# Substitutions in an antibody Fv against a DUF2200 domain-containing protein

The target is a DUF2200 domain-containing protein: MHRIFTTSFASVYPHYVTKVEGKGRTKAELHEVIEWLTGFDEAALAAHLDAGTTFADFFAAATINPNAALITGSVCGVKVQEVEDPLMRQIRYLDKLVDELAKGRPMAKILRHP

The starting Fv has a heavy chain (HC) and a light chain (LC), each numbered sequentially: VH: QVQLQESGPGLVKPSETLSLTCTVSGFSGSPASDHWVRQAPGKGLEWLGVITLVRLTYYNTPFTSRLTISVDTSKNQFSLKLSSVTAADTAVYYCARHGPGGKIHWGQGTLVTVSS VL: EIVLTQSPDFQSVTPKEKVTITCRASQSVSTMLHWYQQKPDQSPKLLIKHASTLESGIPSRFSGSGSGTDFTLTINSLEAEDAATYYCQQNSEMPWTFGQGTKLEIK

Structure prediction before any mutation:
């Protein structure tokens, strides 16, 4: 079992915030990305952050956007579309979208649609 | 006002199963995770385990073979069963609910003594 | 598992003094470190969440700081009612753990 699965989402969340704000993007845009991917609303996201929900539980509770399958490319040296484990792939989807946000990609291109 | 109350036998014989129930009142709305924590007399706090927002359970390593945490949402209750108890399991047992806004609500605790 | 080591284990303090309690984690817990107060025969009471956020209803003489592995709980101008045992707790990863506790007594 990968260590990230039992790590709380909230322990990593500040690193996501720092990454995007350091590049001039906003916390609101980060939340829009997370919510698009997971189907959570703002209240559900806040509840998971406050409870210290693990990554495994966080993604198990999510309704993953079906357009997440359109997410391709590399993040952290890994091609996202090549990750076989479903939970690890969902985590890498989020990592990839956060990376794109930090690199200045327009929101309309980050939030995949056909 | 949210209240948690532990209930169950205060005396359990060695090798038997310790069984406690936490009844939650006054809690409404958002998802919560439900925890058990214990404290042996004169000792520190020990986290036992959790049943999470999506009904997954995690147990502290020493308890993985003996501990079961479950929830009954229709009664607004969650429970602890600890099998094969010894005198080392004598402790005050607390239930706790972790909910929205970073709020954590504690029961008042119940002493369980493991003795012949 | 993540071990939390508090310092000191015990401290006898005079009212109105400043008290500092530390908690060191065996690996990074980011800001997922929380402080509890427990008085005799009472359940734990959350004081500080996420390293530095004061829980509502807690007096402003309590404060927390730190991230990663080194954390501090500070009580400015100690009051007699602050005599208690203080615990740090992490929920960065399972299993969640408590520090061993720091008992404060009033001289």
């Amino acid at each position: 079992m990968h260590r990230i699965f039992t790590t709380s989402f909230a322990s990593v969340y500040p690193h996501y915030v720092t990454k995007v704000e350091g590049k001039g993007r906003t916390k609101a845009e980060l939340h829009e990305v997370i919510e698009w991917l997971t189907g959570f609303d703002e209240a559900a996201l806040a509840a998971h952050l406050d409870a210290g929900t693990t990554f495994a539980d966080f993604f198990a509770a999510a309704t993953i956007n079906p357009n997440a399958a359109l997410i391709t490319g590399s993040v952290c040296g890994v091609k996202v579309q090549e990750v076989e484990d479903p939970l690890m792939r969902q985590i890498r989807y989020l990592d990839k979208l956060v990376d794109e946000l930090a690199k200045g990609r327009p929101m309309a291109k980050i939030l995949r649609h056909p | 006002q949210v209240q948690l109350q532990e209930s169950g036998p205060g005396l359990v014989k060695p090798s038997e199963t310790l069984s406690l129930t936490c009844t939650v009142s006054g809690f409404s709305g958002s998802p919560a995770s439900d925890h058990w924590v214990r404290q042996a007399p004169g000792k520190g706090l020990e986290w036992l385990g959790v049943i999470t927002l999506v009904r997954l359970t995690y147990y502290n390593t020493p308890f993985t073979s003996r501990l079961t945490i479950s929830v009954d949402t229709s009664k607004n209750q969650f429970s602890l069963k600890l099998s094969s108890v010894t005198a080392a399991d004598t402790a005050v047992y607390y239930c706790a609910r972790h909910g929205p806004g970073g709020k954590i609500h504690w029961g008042q605790g119940t002493l369980v003594t493991v003795s012949s | 598992e993540i071990v939390l080591t508090q310092s000191p284990d015990f401290q006898s303090v005079t009212p109105k003094e400043k008290v500092t309690i530390t908690c060191r984690a065996s690996q990074s817990v980011s800001t997922m470190l929380h402080w509890y107060q427990q008085k005799p025969d009472q359940s734990p009471k959350l004081l500080i969440k996420h390293a530095s956020t004061l829980e509502s209803g807690i007096p402003s003489r309590f404060s927390g700081s730190g991230s990663g592995t080194d954390f501090t709980l500070t009580i400015n101008s100690l009051e007699a009612e602050d005599a208690a045992t203080y615990y740090c707790q992490q929920n960065s990863e399972m299993p969640w753990t408590f520090g061993q506790g720091t008992k404060l007594e009033i001289k």

Every structure and effect on binding described here is a computer prediction, and none is measured.

## HC T52V, HC L53D and LC S30T

In the starting Fv, the first parent, HC T52 hydrogen-bonds to target D57, HC L53 rests against target H48, and LC S30 bonds to the backbone of target S11. The mutant with valine, aspartate and threonine in their places is predicted to bind worse.

Its placement on the target is too uncertain to reveal new contacts. Valine lacks threonine's hydroxyl and aspartate brings negative charge near target D57, so either could contribute.

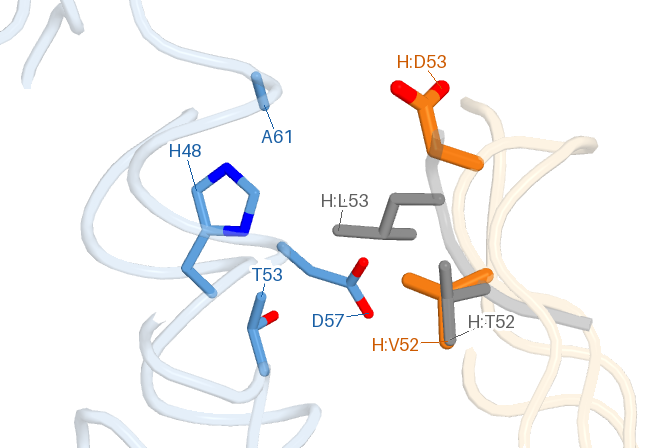
HC T52V and L53D overlaid on the parent's pose near target H48, D57 and A61, with old side chains gray, new ones orange and target residues blue. Throughout, dashed lines are the polar contacts of just the one model drawn; the text follows the consensus of the predictions, so the two can differ.

## HC T52Y, HC L53H and HC G102Y

Ring-bearing side chains replace HC T52 and L53, which meet target D57 and H48, and HC G102, whose backbone bonds to target D50. Predicted binding is far weaker.

No reliable complex emerges. Tyrosine may be too bulky for sites that hold threonine and glycine, though the substitutions cannot be judged separately.

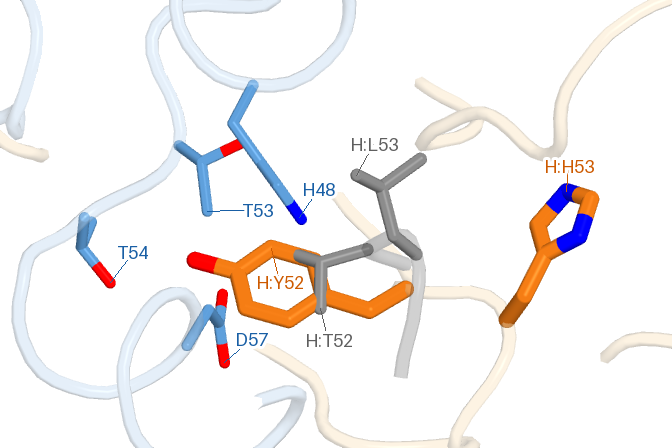
HC T52Y and L53H superimposed on the parent's pose beside target H48, T54 and D57.

## HC H98Y, HC G102F and LC H50Y

These substitutions surround target D50. HC H98 bonds to the backbone of target D50 and A51, while HC G102 and LC H50 also contact D50. The result is a large predicted loss.

The mutant finds no clear binding position. Three larger aromatic groups may crowd this acidic site while offering it no opposite charge.

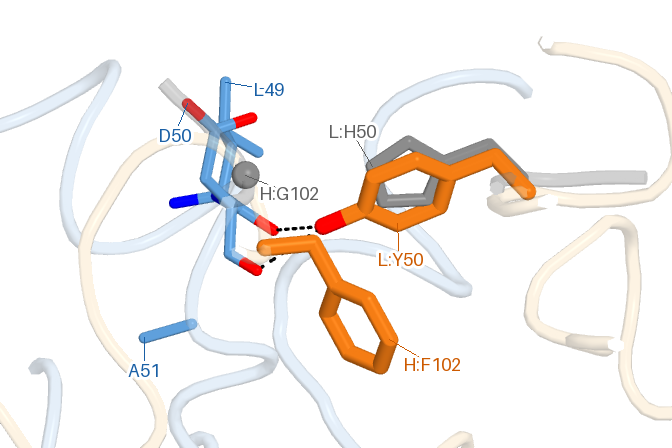
LC H50Y and HC G102F with target L49, D50 and A51.

## HC L53N, LC Q27D and LC W96L

HC L53 lies against target H48, LC Q27 grazes target R3, and LC W96 brushes target A51 and G52. Changing them to asparagine, aspartate and leucine is computed to be unfavorable.

The new contacts are uncertain, and the faint old ones explain little. LC W96 might matter as a support for the neighboring loops.

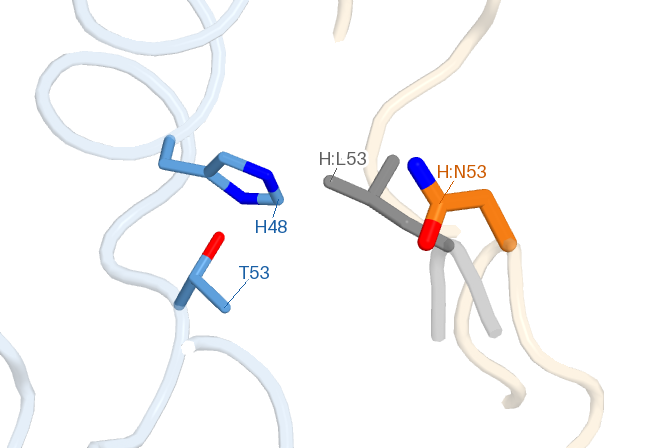
HC L53N placed on the parent's pose near target H48 and T53.

## HC L53Y, HC L56S and HC H98R

In CDR-H2, HC L53 and L56 lean on target H48 and D57, while HC H98 in CDR-H3 bonds to the backbone of target D50 and A51. With tyrosine, serine and arginine at these positions, the mutant is predicted to bind better and becomes the parent.

HC Y53 hydrogen-bonds to target H48 and also reaches target A61. HC S56 trades a greasy contact with target D57 for a hydrogen bond, and HC R98 keeps the bond to the backbone of target D50. Nearby, HC P31 settles against target A47 and H48. Giving polar residues polar partners probably helps, but the credit belongs to the three substitutions together.

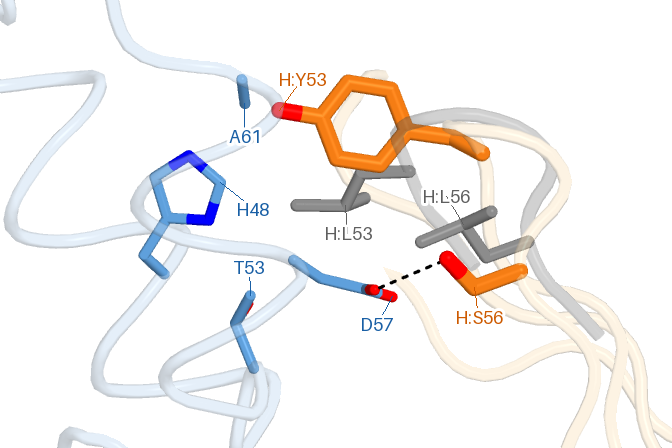
HC L53Y and L56S with target H48, D57 and A61.

## HC Y53F, HC R98K and LC M32F

Phenylalanine replaces both HC Y53, bonded to target H48, and LC M32, which nestles against target A10 and S11. Lysine replaces HC R98 at target D50. The calculation strongly disfavors this set.

The binding geometry is unresolved. Even conservative changes remove chemistry, here a hydroxyl and a guanidinium group, and a rigid ring may fit poorly where flexible methionine sits.

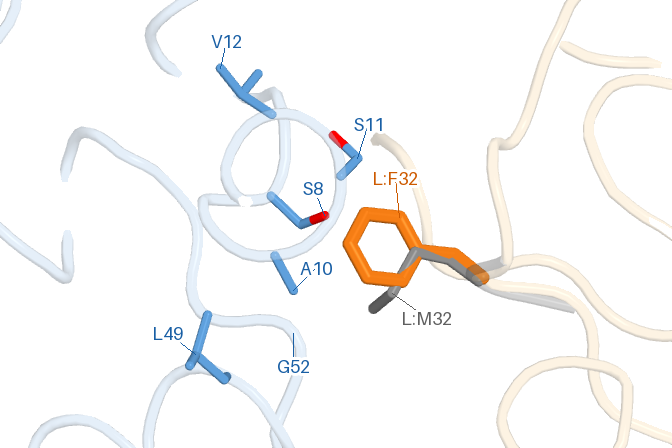
LC M32F overlaid on the parent's pose among target S8, A10, S11 and L49.

## HC Y58K, LC Q27E and LC S92T

HC Y58 touches target T6 and hydrogen-bonds to target T54 and D57. In this parent LC Q27 bonds to target R3, and the backbone of LC S92 bonds to target S8. Substituting lysine, glutamate and threonine makes predicted binding much weaker.

The model cannot place the mutant reliably. Losing the tyrosine's broad contact is one plausible cause.

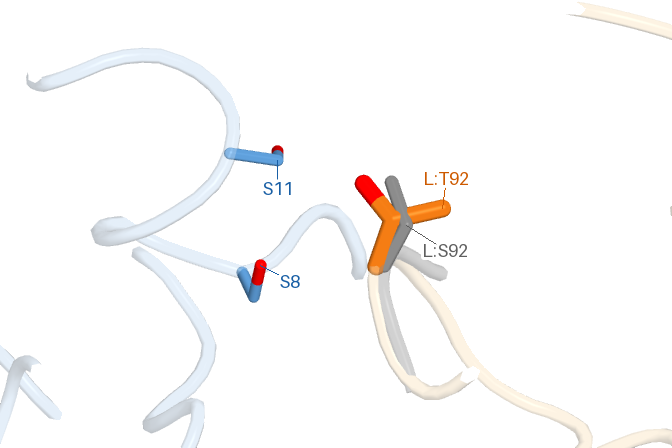
LC S92T set on the parent's pose next to target S8 and S11.

## LC H50R

LC H50, in CDR-L2, sits against target D50 and bonds to its backbone. Arginine here gives a predicted gain and is carried forward.

LC R50 forms a salt bridge with target D50. Histidine is mostly uncharged at neutral pH, so arginine's positive charge is the likely advantage. Elsewhere, LC E93 loses packing against target R3 and gains hydrogen bonds to target T6 and T7.

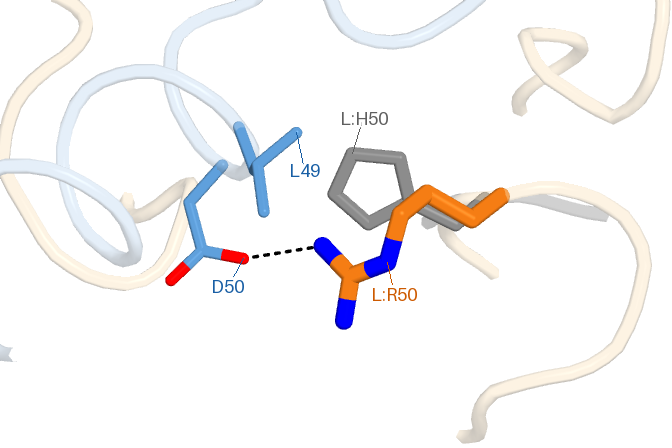
LC H50R with target L49 and D50.

## HC P100L

HC P100, in CDR-H3, has no consistent contact with the target. Its replacement by leucine is computed to be favorable, and this mutant becomes the parent.

HC L100 fits against target A47 and H48 on a helix. HC R98 and the framework residue LC K49 also gain salt bridges to target D50, although LC N91 loses a backbone bond to target S8. Leucine adds nonpolar contact, and removing proline's constraint may let the loop settle more closely.

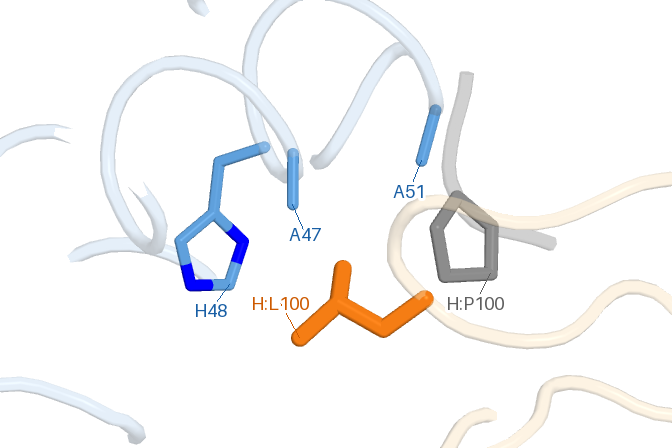
HC P100L with target A47, H48 and A51.

## HC T52D

Aspartate replaces HC T52, a hydrogen-bond partner of target D57. The mutant is predicted to bind far worse.

No dependable arrangement is found. A carboxylate would probably repel target D57, and like the valine and tyrosine tried earlier, it cannot supply a hydroxyl at threonine's short reach.

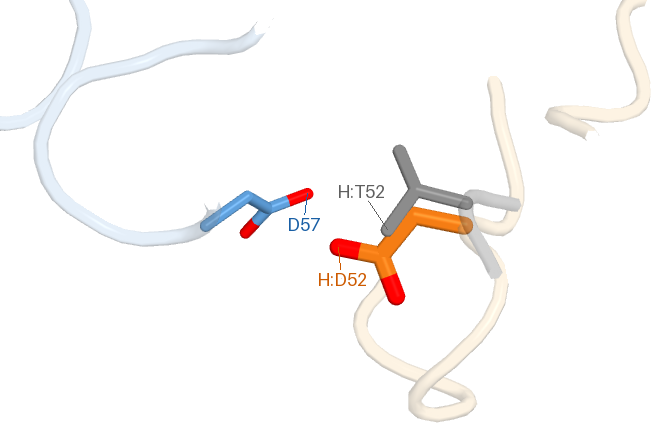
HC T52D superimposed on the parent's pose beside target D57.

## LC S92Y

LC S92, in CDR-L3, pairs backbone to backbone with target S8. Tyrosine at this position brings a large predicted loss.

LC Y92 keeps that pairing, adds another bond to target S8 and touches target S11. However, LC S30 loses its packing against target S11, and LC E93 exchanges its bonds to target T6 and T7 for a salt bridge with target R3. The ring may disturb its neighbors, but the contacts do not clearly explain so large an effect.

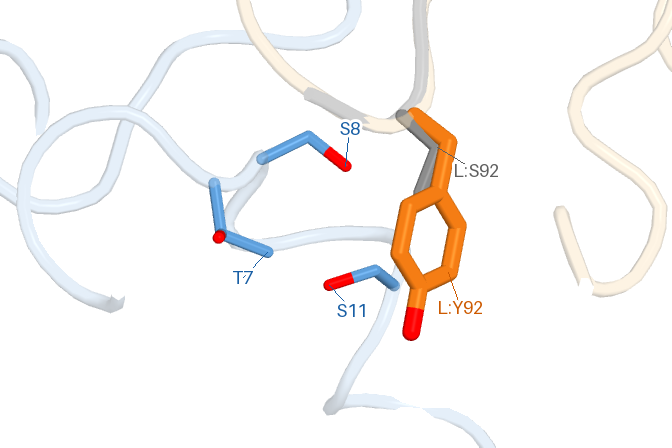
LC S92Y with target T7, S8 and S11.

## HC Y53D, HC S56T and LC S92N

HC Y53, HC S56 and LC S92 hydrogen-bond to target H48, D57 and S8, respectively. Introducing aspartate, threonine and asparagine is computed to be highly unfavorable.

The complex is poorly defined. Exchanging the ring at HC 53 for an acid near an acidic surface is a possible cause, though the other changes may share the blame.

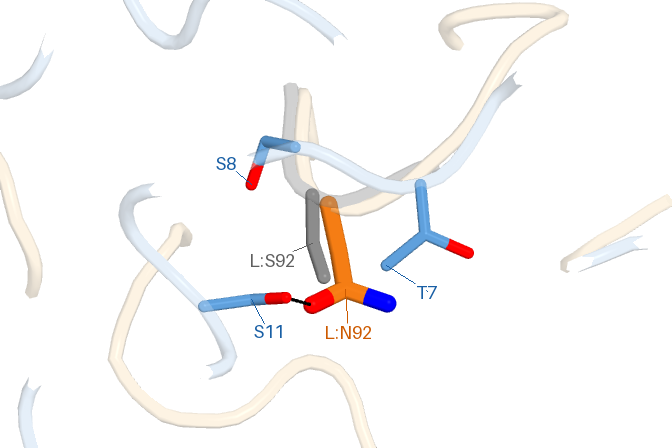
LC S92N with target T7, S8 and S11.

## LC S92L

Leucine alone replaces LC S92, the backbone partner of target S8. Predicted binding is far weaker.

The mutant has no trustworthy docked position. Together with the other substitutions here, this suggests that serine's particular size and polarity suit the loop, even though its bond to the target uses the backbone.

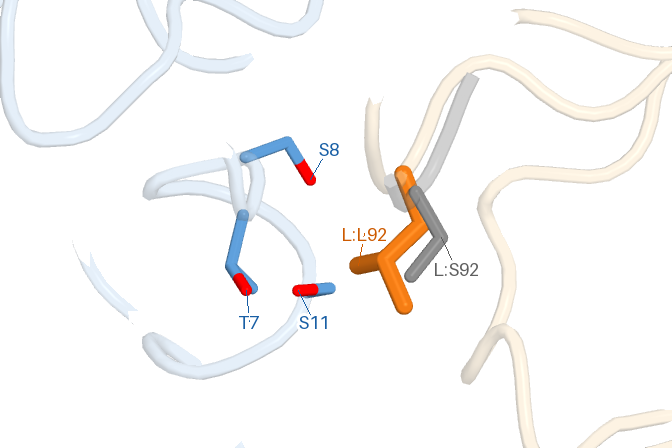
LC S92L overlaid on the parent's pose near target T7, S8 and S11.

## HC L100F, LC S92A and LC E93R

HC L100 covers target A47 and H48, while LC S92 and E93 bond along the target loop from T6 to S8. The combination of phenylalanine, alanine and arginine is strongly disfavored by the calculation.

New contacts cannot be assigned. Added bulk at HC 100, the missing hydroxyl at LC 92 and charge reversal at LC 93 could each contribute.

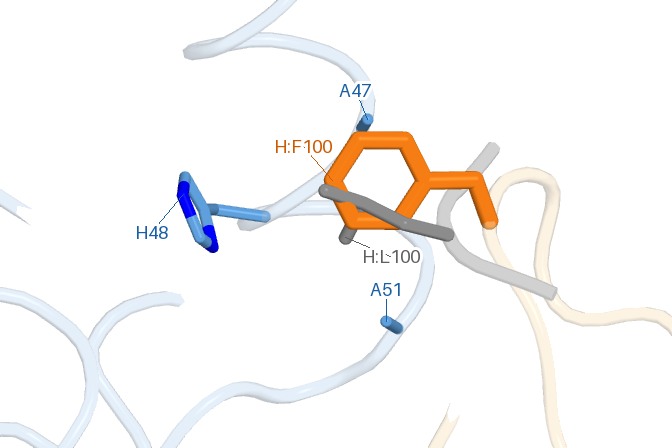
HC L100F with target A47, H48 and A51.

## LC M32Y

LC M32, in CDR-L1, lies against target A10 and S11. With tyrosine there, the Fv is predicted to bind much worse.

Its position on the target becomes uncertain. As with the earlier mutant containing LC M32F, the site may need a slender, flexible side chain.

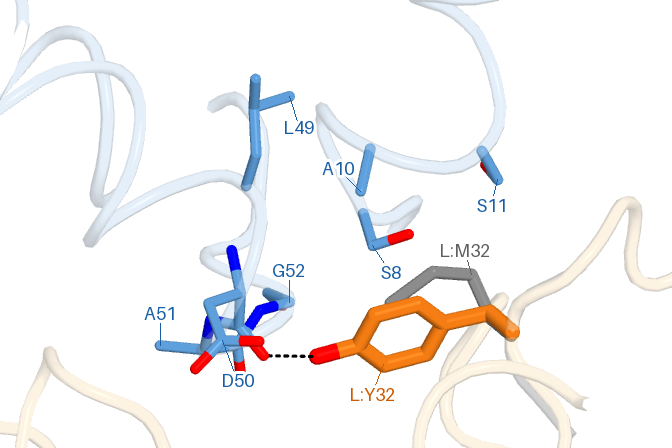
LC M32Y among target A10, S11, L49 and D50.

## HC Y58N

HC Y58 spans target T6, T54 and D57, hydrogen-bonding to the latter two. Shortening it to asparagine produces a large predicted loss.

No convincing complex forms in the model. Asparagine, like the lysine tried earlier, probably cannot reproduce a flat packing surface tipped with a hydroxyl.

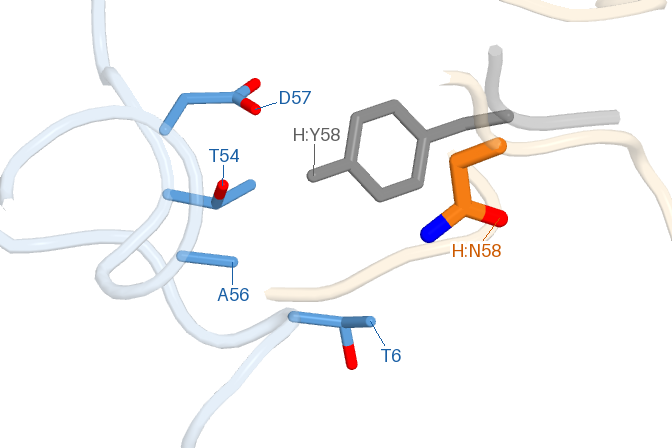
HC Y58N with target T6, T54, A56 and D57.

## LC N91S

LC N91 only skims target S8, A51 and G52. Serine in its place is disfavored by the calculation.

LC S91 retains faint contact with target S8 and G52, but HC R98 loses its salt bridge to target D50, and LC E93 its bonds to target T6 and T7. The asparagine may therefore help position other interface residues.

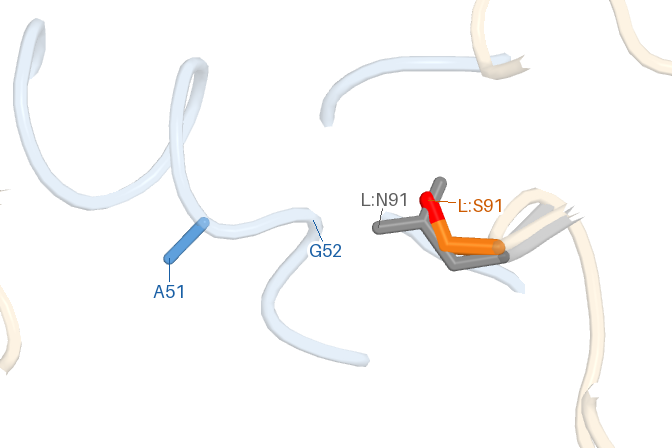
LC N91S with target A51 and G52.

## HC Y53W, LC M32L and LC N91G

HC Y53 bonds to target H48, LC M32 contacts target A10 and S11, and LC N91 lightly meets target S8, A51 and G52. With tryptophan, leucine and glycine substituted, predicted binding is much weaker.

HC W53 touches target H48 and A61 without the hydrogen bond, LC L32 keeps methionine's partners, and LC G91 just reaches target S8. HC R98 and LC K49 lose their salt bridges to target D50, and HC L100 loses its packing against target H48. The partial resemblance to LC N91S suggests a role for LC 91, although this mutant does not isolate it.

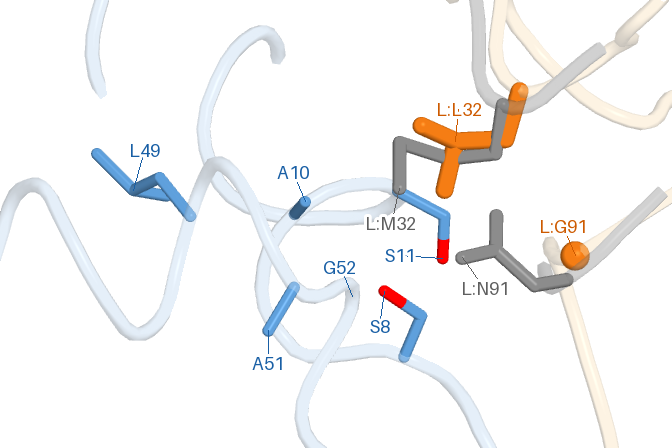
LC M32L and N91G with target S8, A10, S11 and G52.

## The resulting Fv

The best design carries HC L53Y, L56S, H98R and P100L with LC H50R. It is predicted to bind far better than the starting Fv, and its interface is modelled with confidence.

Its sequence is: VH: QVQLQESGPGLVKPSETLSLTCTVSGFSGSPASDHWVRQAPGKGLEWLGVITYVRSTYYNTPFTSRLTISVDTSKNQFSLKLSSVTAADTAVYYCARRGLGGKIHWGQGTLVTVSS VL: EIVLTQSPDFQSVTPKEKVTITCRASQSVSTMLHWYQQKPDQSPKLLIKRASTLESGIPSRFSGSGSGTDFTLTINSLEAEDAATYYCQQNSEMPWTFGQGTKLEIK

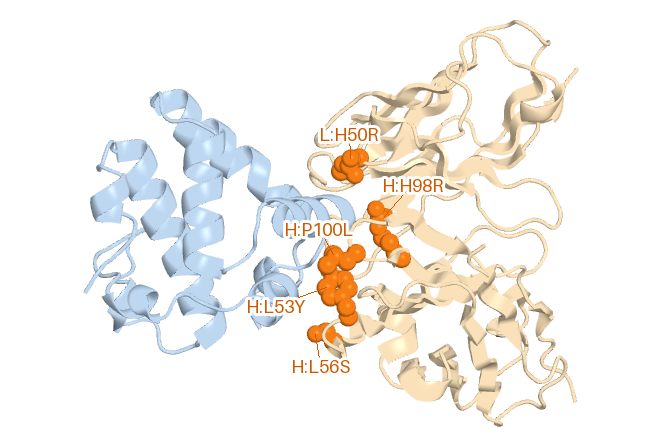
The whole final complex, with the target pale blue, the Fv pale orange and side chains that differ from the start as orange spheres.

## What this target wants from a binder

The predictions favor different partners for two target aspartates. Target D50 takes positive charge from HC R98, LC K49 and LC R50, whereas target D57 takes hydroxyls from HC T52, S56 and Y58. At the helical patch around target A47 and H48, they favor leucine at HC 100 and, as part of a combined change, a hydrogen-bonding tyrosine at HC 53.

Along target T6 to S11, the calculations favor keeping the light chain's contacts: backbone pairing by LC S92 and M94, hydrogen bonds from LC E93 and S30, and a flexible methionine at LC 32. LC N91 appears worth keeping despite its slight contact.

The clearest things to avoid are an acid at HC 52, loss of the tyrosine at HC 58, an aromatic ring at LC 32, a smaller residue at LC 91 and a bulky one at LC 92. Mutants with an aromatic residue at HC 102 or an acid at HC 53 are also disfavored, though that evidence comes only from combined substitutions.